# Reshaping a minibinder against SixA, mutation by mutation

The target was the phosphohistidine phosphatase SixA, from the Bacteroidota/Chlorobiota group: MNIYLIRHGEAEKTSEEKPHKERELTVDGIQVVNAAAELWKNYISVFEMIFSSPLKRAMQTALIIKEVFKIKTEVLEEVSLMNGGLTEDLLNIVSAFGVEDVAMIGHQPDMGIHISRMTSPADVNIKIPPATLAKISFNGNPGIGRGKLELLFPPVIKKG

The starting binder was a helical protein of 92 residues: MDKYEELLAAADTDLERQIIKKLFEFKKELKKSLAERASKGGSKSSRKAIRTIRARFRNLKKYISKVGPDQRKHYDALINEIDALFDEVDKR

A model of the two together, with the target as the first chain:
């Protein structure tokens, strides 16, 4: 079974005029997420479920992915995908629903932490740019340190 | 409107709808596996299916326990029905 950890696309800078949770993807961020998702379709046929951090920029990223992959199920909000969430809680979600291919959209620094904890007995410092996808496979039940990092797709550079 | 459709209609969130759907899937599959066990004295396939459903149901119950008490009440009847089916599994 596979967990796909995805960092949301490039977002607006923090400003006094908009709450942090309401920051949206930039125009470039939307374009890069669209291009990345189209590339991912060459390697990934389906997501059975899509979970996202409830923050606007993460939900926007998840909705683009849903549309590009033509996924019929709704994007599910998951507070454990906000920074500070536990890797074990993400693994419990996958175990609870028992699906084969699950997308999870979240934030740095936690995306690097989750990848490290799913795949390594020791901490690994991993920088995950916006719109990066990591595929982690599990042979049997998902668990801490039991995953294999199968794919790490960097952001796609696309101009007009 | 049957009980499944009533629960789905009453759900406020997509997560609640997905939990209800998964619980009904567990109930349906468990009833099928129990019927197959009863008719043939238990097969390797039906025993594996029952073990898989039990593990997934246990994990879903853990996930549900993190929601507030009011949300847990939405699932209690379905959980109790599935627990009763597993009580039948455990009888000899």
């Amino acid at each position: 079974m596979n967990i796909y950890l995805i960092r949301h696309g490039e977002a607006e800078k923090t400003s006094e005029e908009k709450p942090h949770k309401e920051r949206e993807l930039t125009v470039d961020g939307i374009q890069v997420v669209n291009a990345a998702a189209e590339l991912w379709k060459n390697y990934i046929s389906v997501f059975e479920m899509i979970f996202s951090s409830p923050l606007k920029r993460a939900m926007q990223t998840a909705l683009i992915i849903k549309e590009v992959f033509k996924i019929k199920t709704e994007v599910l909000e998951e507070v454990s995908l906000m920074n500070g969430g536990l890797t074990e809680d993400l693994l419990n979600i996958v175990s609870a629903f028992g699906v084969e291919d699950v997308a999870m959209i979240g934030h740095q620094p936690d995306m690097g932490i989750h990848i490290s904890r799913m795949t390594s007995p020791a901490d690994v410092n991993i920088k995950i740019p916006p719109a990066t996808l990591a595929k982690i496979s599990f042979n049997g039940n998902p668990g801490i340190g039991r995953g294999k990092l199968e794919l790490l797709f960097p952001p796609v550079i696309k101009k007009g | 409107m049957d009980k499944y459709e009533e629960l789905l209609a009453a759900a406020d969130t997509d997560l609640e709808r997905q939990i209800i759907k998964k619980l009904f899937e567990f109930k349906k599959e468990l009833k099928k596996s129990l019927a197959e066990r009863a008719s043939k004295g238990g097969s390797k396939s039906s025993r594996k299916a029952i073990r898989t459903i039990r593990a997934r149901f246990r994990n879903l119950k853990k996930y549900i326990s993190k929601v507030g008490p009011d949300q847990r009440k939405h699932y209690d009847a379905l959980i109790n029905e599935i627990d009763a089916l597993f009580d039948e599994v455990d009888k000899r």

The site on SixA combined a helical stretch from Asp89 to Phe97, the strand residues Met49 and Phe51, and loops carrying Leu76, Glu78 and Asn141. Every structure and outcome here was computed, and none was measured. The starting binder, which served as the first lead, could not be placed reliably on the target.

## 1. Lys22 and Arg56

The first mutant put phenylalanine in place of the binder's Lys22 (helix 2) and asparagine in place of Arg56 (helix 3). Neither old residue had a known partner.

The way I see it, this was a predicted loss for binding. The binder remained unplaced, leaving no contacts to explain why.

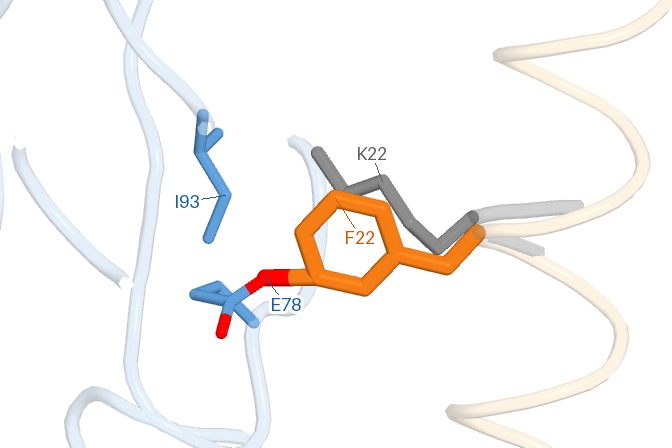
Phenylalanine in place of Lys22 near SixA's Glu78 and Ile93, with the old binder overlaid on the new pose (old side chain gray, new orange, target blue). Here and below, any dashes link polar atoms that lie close in one sampled model; a bond that most other predictions lack is treated as absent in the text.

## 2. Asp14 and Tyr63

Next came isoleucine in place of the binder's Asp14 (helix 2) and threonine in place of Tyr63 (helix 3), both without established contacts.

Against the current lead, the prediction came back worse. Both new residues are β-branched, which helices tend to disfavor, but no dependable pose emerged to support an explanation.

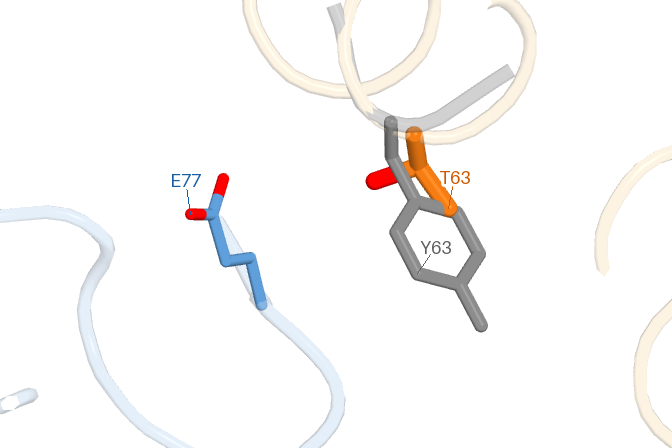
Threonine in place of Tyr63 near SixA's Glu77, with the old binder overlaid on the new pose.

## 3. Leu60 and Tyr63

On binder helix 3, still without known partners, this mutant had tyrosine in place of Leu60 and phenylalanine in place of Tyr63.

The short version: likely worse binding. The aromatic pair did not settle the binder onto SixA, so the cause stayed unclear.

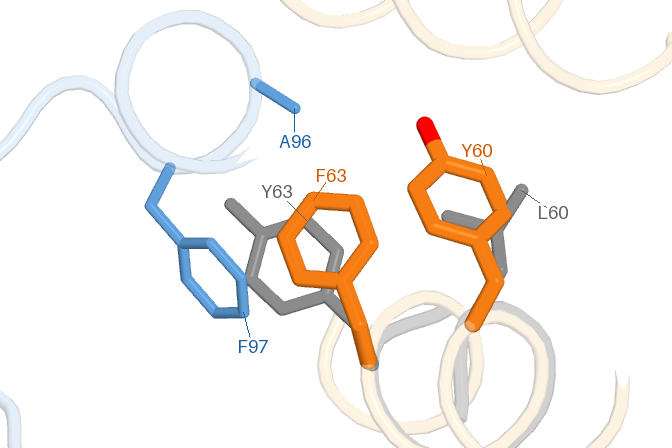
Tyr60 and Phe63 near SixA's Ala96 and Phe97, with the old binder overlaid on the new pose.

## 4. Arg56 and Val67

This mutant put glutamine in place of Arg56 and tyrosine in place of Val67, two more helix 3 residues with no assignable contacts.

This form was predicted to grip the target far more tightly, and became the current lead. The binder now had a defined pose, with Gln56 against SixA's Ala96, although Tyr67 found no consistent partner. A shorter, neutral residue may suit that small nonpolar spot better than arginine, but the two mutations were never separated.

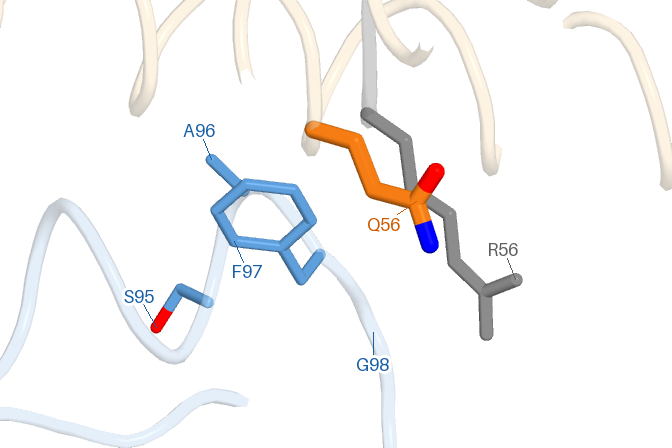
Glutamine in place of Arg56, beside SixA's Ser95 through Gly98.

## 5. Asp14, Leu15, Lys22 and Lys62

Here asparagine stood in place of both Asp14 and Lys22, methionine in place of Leu15, and glutamate in place of Lys62. In the current lead, Asp14 sat against SixA's like-charged Glu74 and Leu15 against its Leu76. Lys22 hydrogen-bonded to the target's Phe97 backbone, and Lys62 touched its Asn92.

In this model, the mutations appeared to leave the binder worse at binding. Asn14 hydrogen-bonded to SixA's Val75 backbone, and Met15 reached its Phe51 and Phe97. However, Asn22 lost the backbone bond, Glu62 disengaged, and Gln56 left Ala96. Those losses probably outweighed the additions.

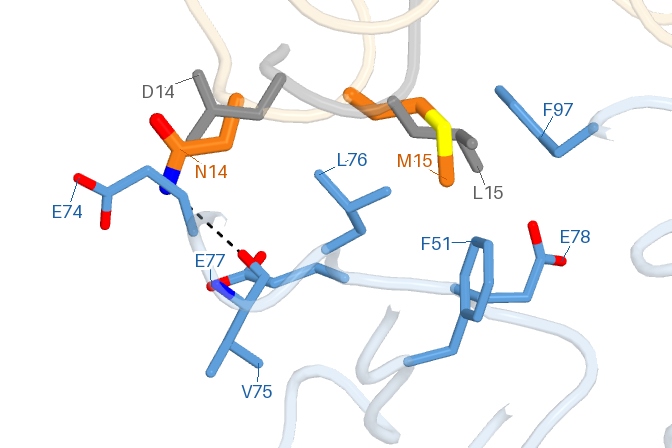
Asn14 and Met15 with SixA's Phe51, Glu74 through Glu78, and Phe97.

## 6. Leu15, Gln56, Tyr63 and Lys66

This mutant carried threonine in place of Leu15, leucine in place of Gln56, serine in place of Tyr63 and tyrosine in place of Lys66. Leu15 and Gln56 had touched SixA's Leu76 and Ala96, respectively. Tyr63 had hydrogen-bonded to its Glu78 and lain against Asp89 and Ile93, while Lys66 formed a salt bridge with Asp89.

Versus the current lead, predicted binding was far worse, and the pose became unreliable. Removing an aromatic ring and a charge pair together plausibly left too little to anchor helix 3.

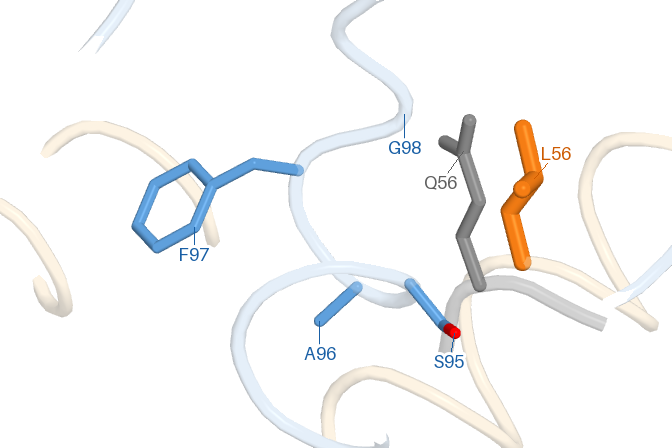
Leucine in place of Gln56, overlaid on the earlier pose beside SixA's Ser95 through Gly98.

## 7. Phe24, Ser39, Asn59 and Lys66

The mutations were tyrosine in place of Phe24, alanine in place of both Ser39 and Asn59, and arginine in place of Lys66. The first two positions, on helix 2, had no regular target contact. Asn59 touched SixA's Asn92, Ser95 and Ala96, and Lys66 paired with its Asp89.

As I read the prediction, this was a non-event for binding, and the lead stayed. Ala59 kept the same neighbors, suggesting the amide was dispensable. Arg66 added a salt bridge to SixA's Glu78 and a hydrogen bond to Ser80, but exposed polar contacts compete with water and may earn little.

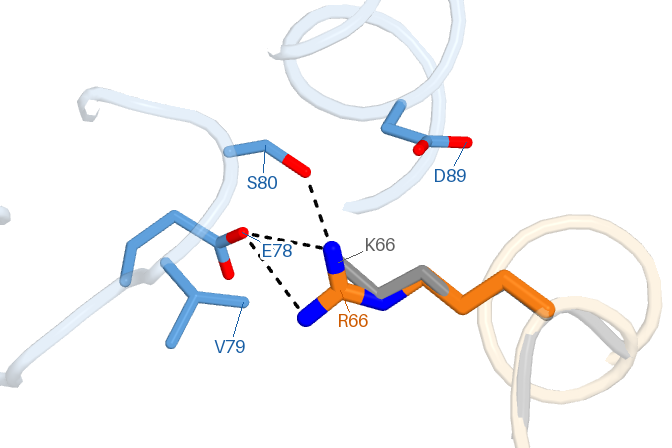
Arginine in place of Lys66, with SixA's Glu78, Val79, Ser80 and Asp89.

## 8. Lys22 and Phe26

Helix 2 received arginine in place of Lys22, which bonded to SixA's Phe97 backbone, and tyrosine in place of Phe26, which grazed its Ala96.

The computed result was far worse than the current lead. Arg22 kept the bond and Tyr26 added one to the Ala96 backbone, but the binder's Gln18, Ile19 and Gln56 lost their respective contacts with Phe97, Ile93 and Ala96. Accommodating the larger side chains may have disturbed the surrounding fit.

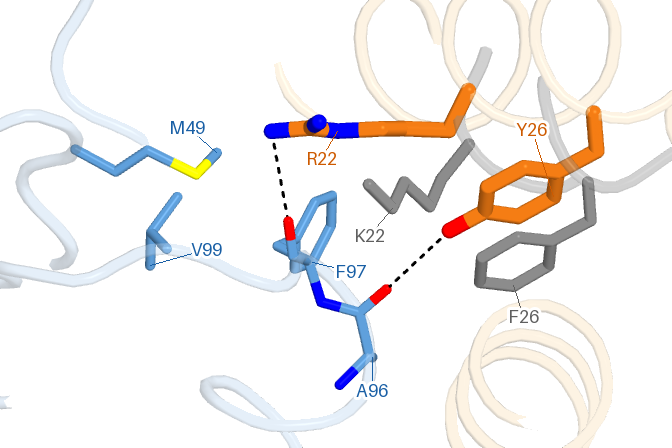
Arg22 and Tyr26 with SixA's Met49, Ala96, Phe97 and Val99.

## 9. Asp14, Gln56, Asn59 and Lys66

This mutant had glutamate in place of Asp14, histidine in place of Gln56, valine in place of Asn59 and arginine in place of Lys66. The old residues had met SixA's Glu74, Ala96, Asn92/Ser95/Ala96 and Asp89, respectively.

In brief: likely much worse binding. The pose shifted, with His56 against SixA's Ser95 and Ala96 and Val59 against its Ile93 and Ala96. Glu14 lost contact, and Arg66 reached the Glu77 backbone instead of Asp89. Bulkier shapes against the target helix may have displaced the binder.

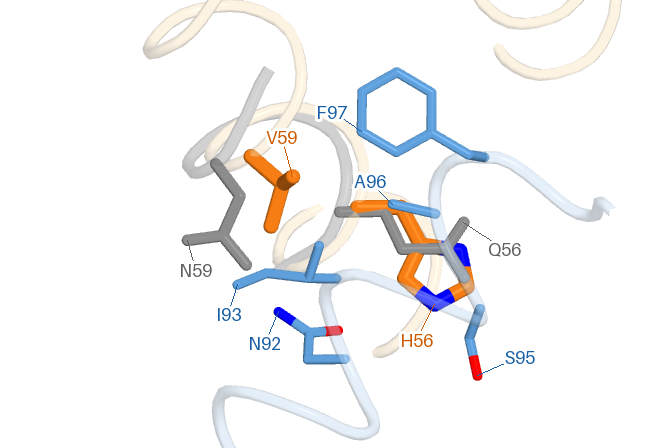
His56 and Val59 near SixA's Asn92, Ile93 and Ser95 through Phe97, with the old binder overlaid on the new pose.

## 10. Gln18 and Lys27

Helix 2 took isoleucine in place of Gln18, which rested on SixA's Leu76 and Phe97, and methionine in place of Lys27, which had no lasting partner.

The modelled grip on the target was far weaker. Ile18 kept the same neighbors and Met27 stayed uninvolved, while Lys22 lost its backbone bond and Asn59 slipped off SixA's Asn92 and Ala96. The local contacts did not reveal which mutation was responsible.

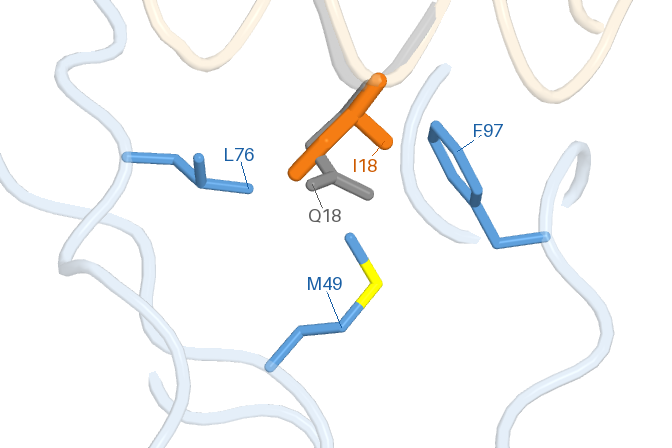
Isoleucine in place of Gln18, with SixA's Met49, Leu76 and Phe97.

## 11. Asp14, Leu60, Tyr63 and Lys66

Lysine went in place of both Asp14 and Tyr63, glutamate in place of Leu60, and leucine in place of Lys66. Asp14 had adjoined SixA's Glu74, Leu60 its Ala96, Tyr63 its Glu78, Asp89 and Ile93, and Lys66 its Asp89.

The model left this binder far worse at binding, with no trustworthy placement. Putting charges against nonpolar surface while removing a salt bridge was probably costly.

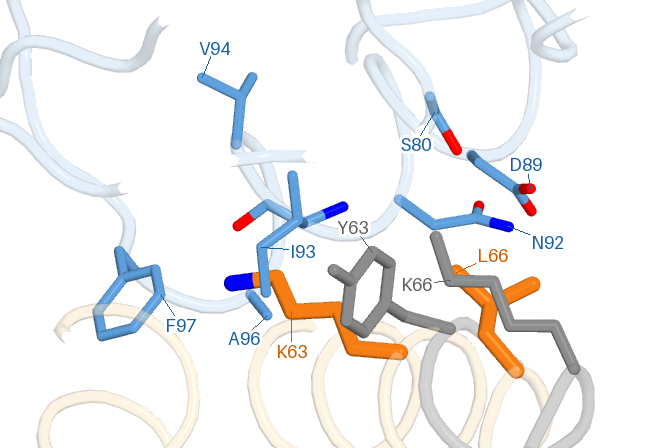
Lys63 and Leu66, overlaid on the earlier pose near SixA's Asp89, Asn92, Ile93, Ala96 and Phe97.

## 12. Asp14 and Leu15

This mutant put alanine in place of Asp14, beside SixA's Glu74, and methionine in place of Leu15, on its Leu76.

Compared with the current lead, it was expected to bind worse. Ala14 still touched Glu74, which gained a salt bridge to the binder's Arg17, and Met15 moved to SixA's Phe51. As in mutant 5, Ile19 left the target's Ile93, hinting that methionine pulled helix 2 out of position. Removing the charge repulsion was not enough.

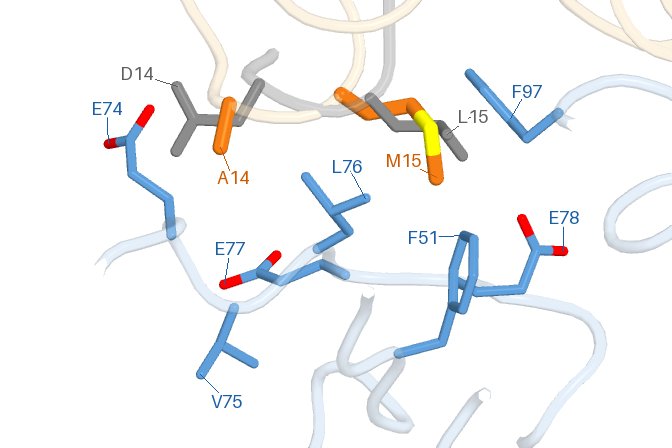
Ala14 and Met15 with SixA's Phe51, Glu74 through Glu78, and Phe97.

## 13. Ile19 and Gln56

Here leucine stood in place of Ile19, which touched SixA's Ile93, and isoleucine in place of Gln56, which touched its Ala96.

To my eye, the prediction was a large loss for binding. The pose dissolved, as it had in the mutant carrying Leu56. Branched nonpolar residues may fit poorly at 56, though neither was tried alone.

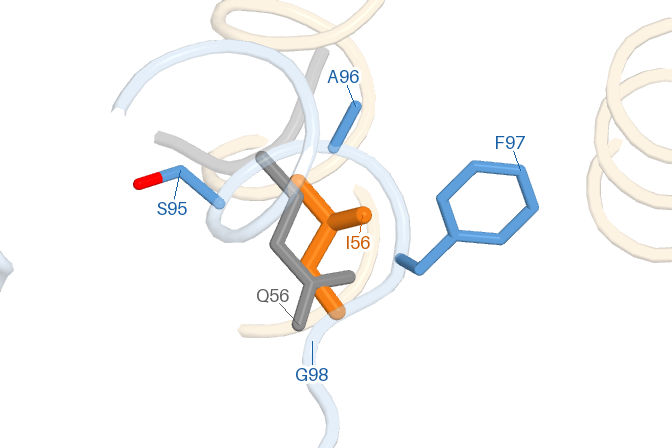
Isoleucine in place of Gln56, beside SixA's Ser95 through Gly98.

## 14. Asp14, Gln18, Lys22 and Asn59

This mutant combined proline in place of Asp14, isoleucine in place of Gln18, arginine in place of Lys22 and alanine in place of Asn59. The old residues had met SixA's Glu74, Leu76/Phe97, Phe97 and Asn92/Ser95/Ala96, respectively.

Against the current lead, the prediction came back better, and all four mutations were carried forward. The pose shifted: Pro14 met SixA's Lys72 and Thr73, and Ile18 its nonpolar Met49 and Val99. Arg22 hydrogen-bonded to the backbone of Ser95 and Ala96, where a helix end offers free carbonyls, while Ala59 only brushed Ala96. The binder's Gln56 now bonded to Asn141, and its Leu60, Tyr63 and Tyr67 gathered around Phe97.

Ile18 and Arg22 had each appeared in much poorer mutants, so their value probably depended on this combination and its new pose.

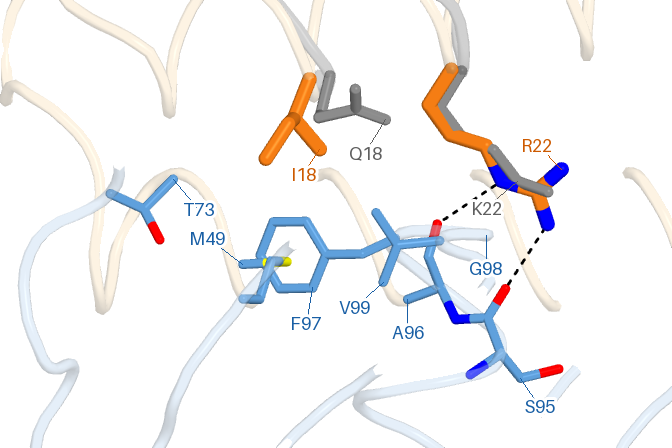
Ile18 and Arg22 with SixA's Met49, Thr73 and Ser95 through Val99, with the old binder overlaid on the new pose.

## 15. Gln56, Tyr63, Lys66 and Val89

The mutations were alanine in place of Gln56, lysine in place of Tyr63, arginine in place of Lys66 and leucine in place of Val89. Gln56 had bonded to SixA's Asn141, Tyr63 had covered its Asn92, Ile93, Ala96 and Phe97, and Lys66 had paired with its Glu78. The binder's Val89, on helix 4, had no steady partner.

The upshot: likely worse binding. Ala56 could not keep the hydrogen bond, and Lys63 took over the Glu78 salt bridge while Arg66 and Leu89 made no stable contact. A lysine chain probably could not replace the ring's broad coverage.

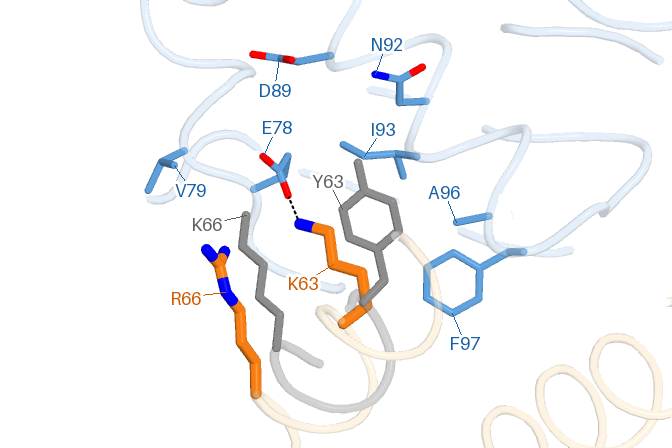
Lys63 and Arg66 with SixA's Glu78, Val79, Asp89, Asn92, Ile93, Ala96 and Phe97.

## What SixA wants from a binder

The best design was mutant 14, which retained Gln56 and Tyr67 from mutant 4. It had a confidently modelled interface and was predicted to bind far better than the start.

Its sequence: MDKYEELLAAADTPLERIIIKRLFEFKKELKKSLAERASKGGSKSSRKAIRTIRAQFRALKKYISKYGPDQRKHYDALINEIDALFDEVDKR

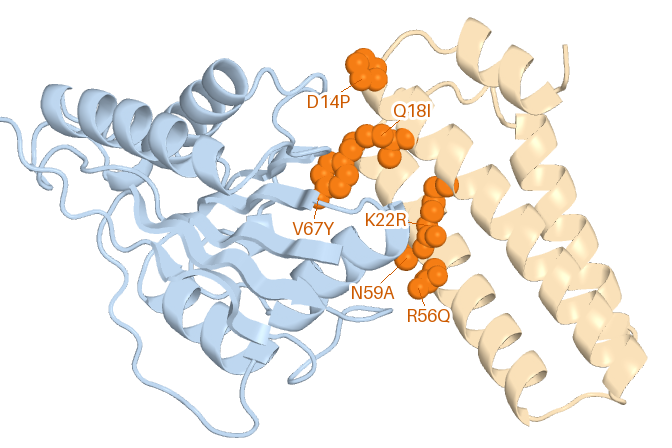
The final complex, with SixA pale blue, the binder pale orange, and side chains that differ from the start as orange spheres.

The predictions favored a nonpolar core around SixA's Phe97, supplied by the binder's Leu60, Tyr63 and Tyr67, with Tyr67 also reaching the target's Phe51 and Leu76. On binder helix 2, they favored compact Pro14 against the Lys72/Thr73 loop and aliphatic Ile18 against Met49 and Val99, together with a small residue at 59 on helix 3.

Polar side chains secured the edges. The binder's Arg22 donated hydrogen bonds to the target's helix end, Gln56 reached Asn141, and Lys66 and the Tyr67 hydroxyl engaged Glu78.

The predictions argued against replacing Tyr63 or Gln56, and against putting charge at 60. Extra hydrogen bonds or salt bridges did not make up for a disturbed fit. Because every mutant changed several residues, these preferences apply most safely as a set.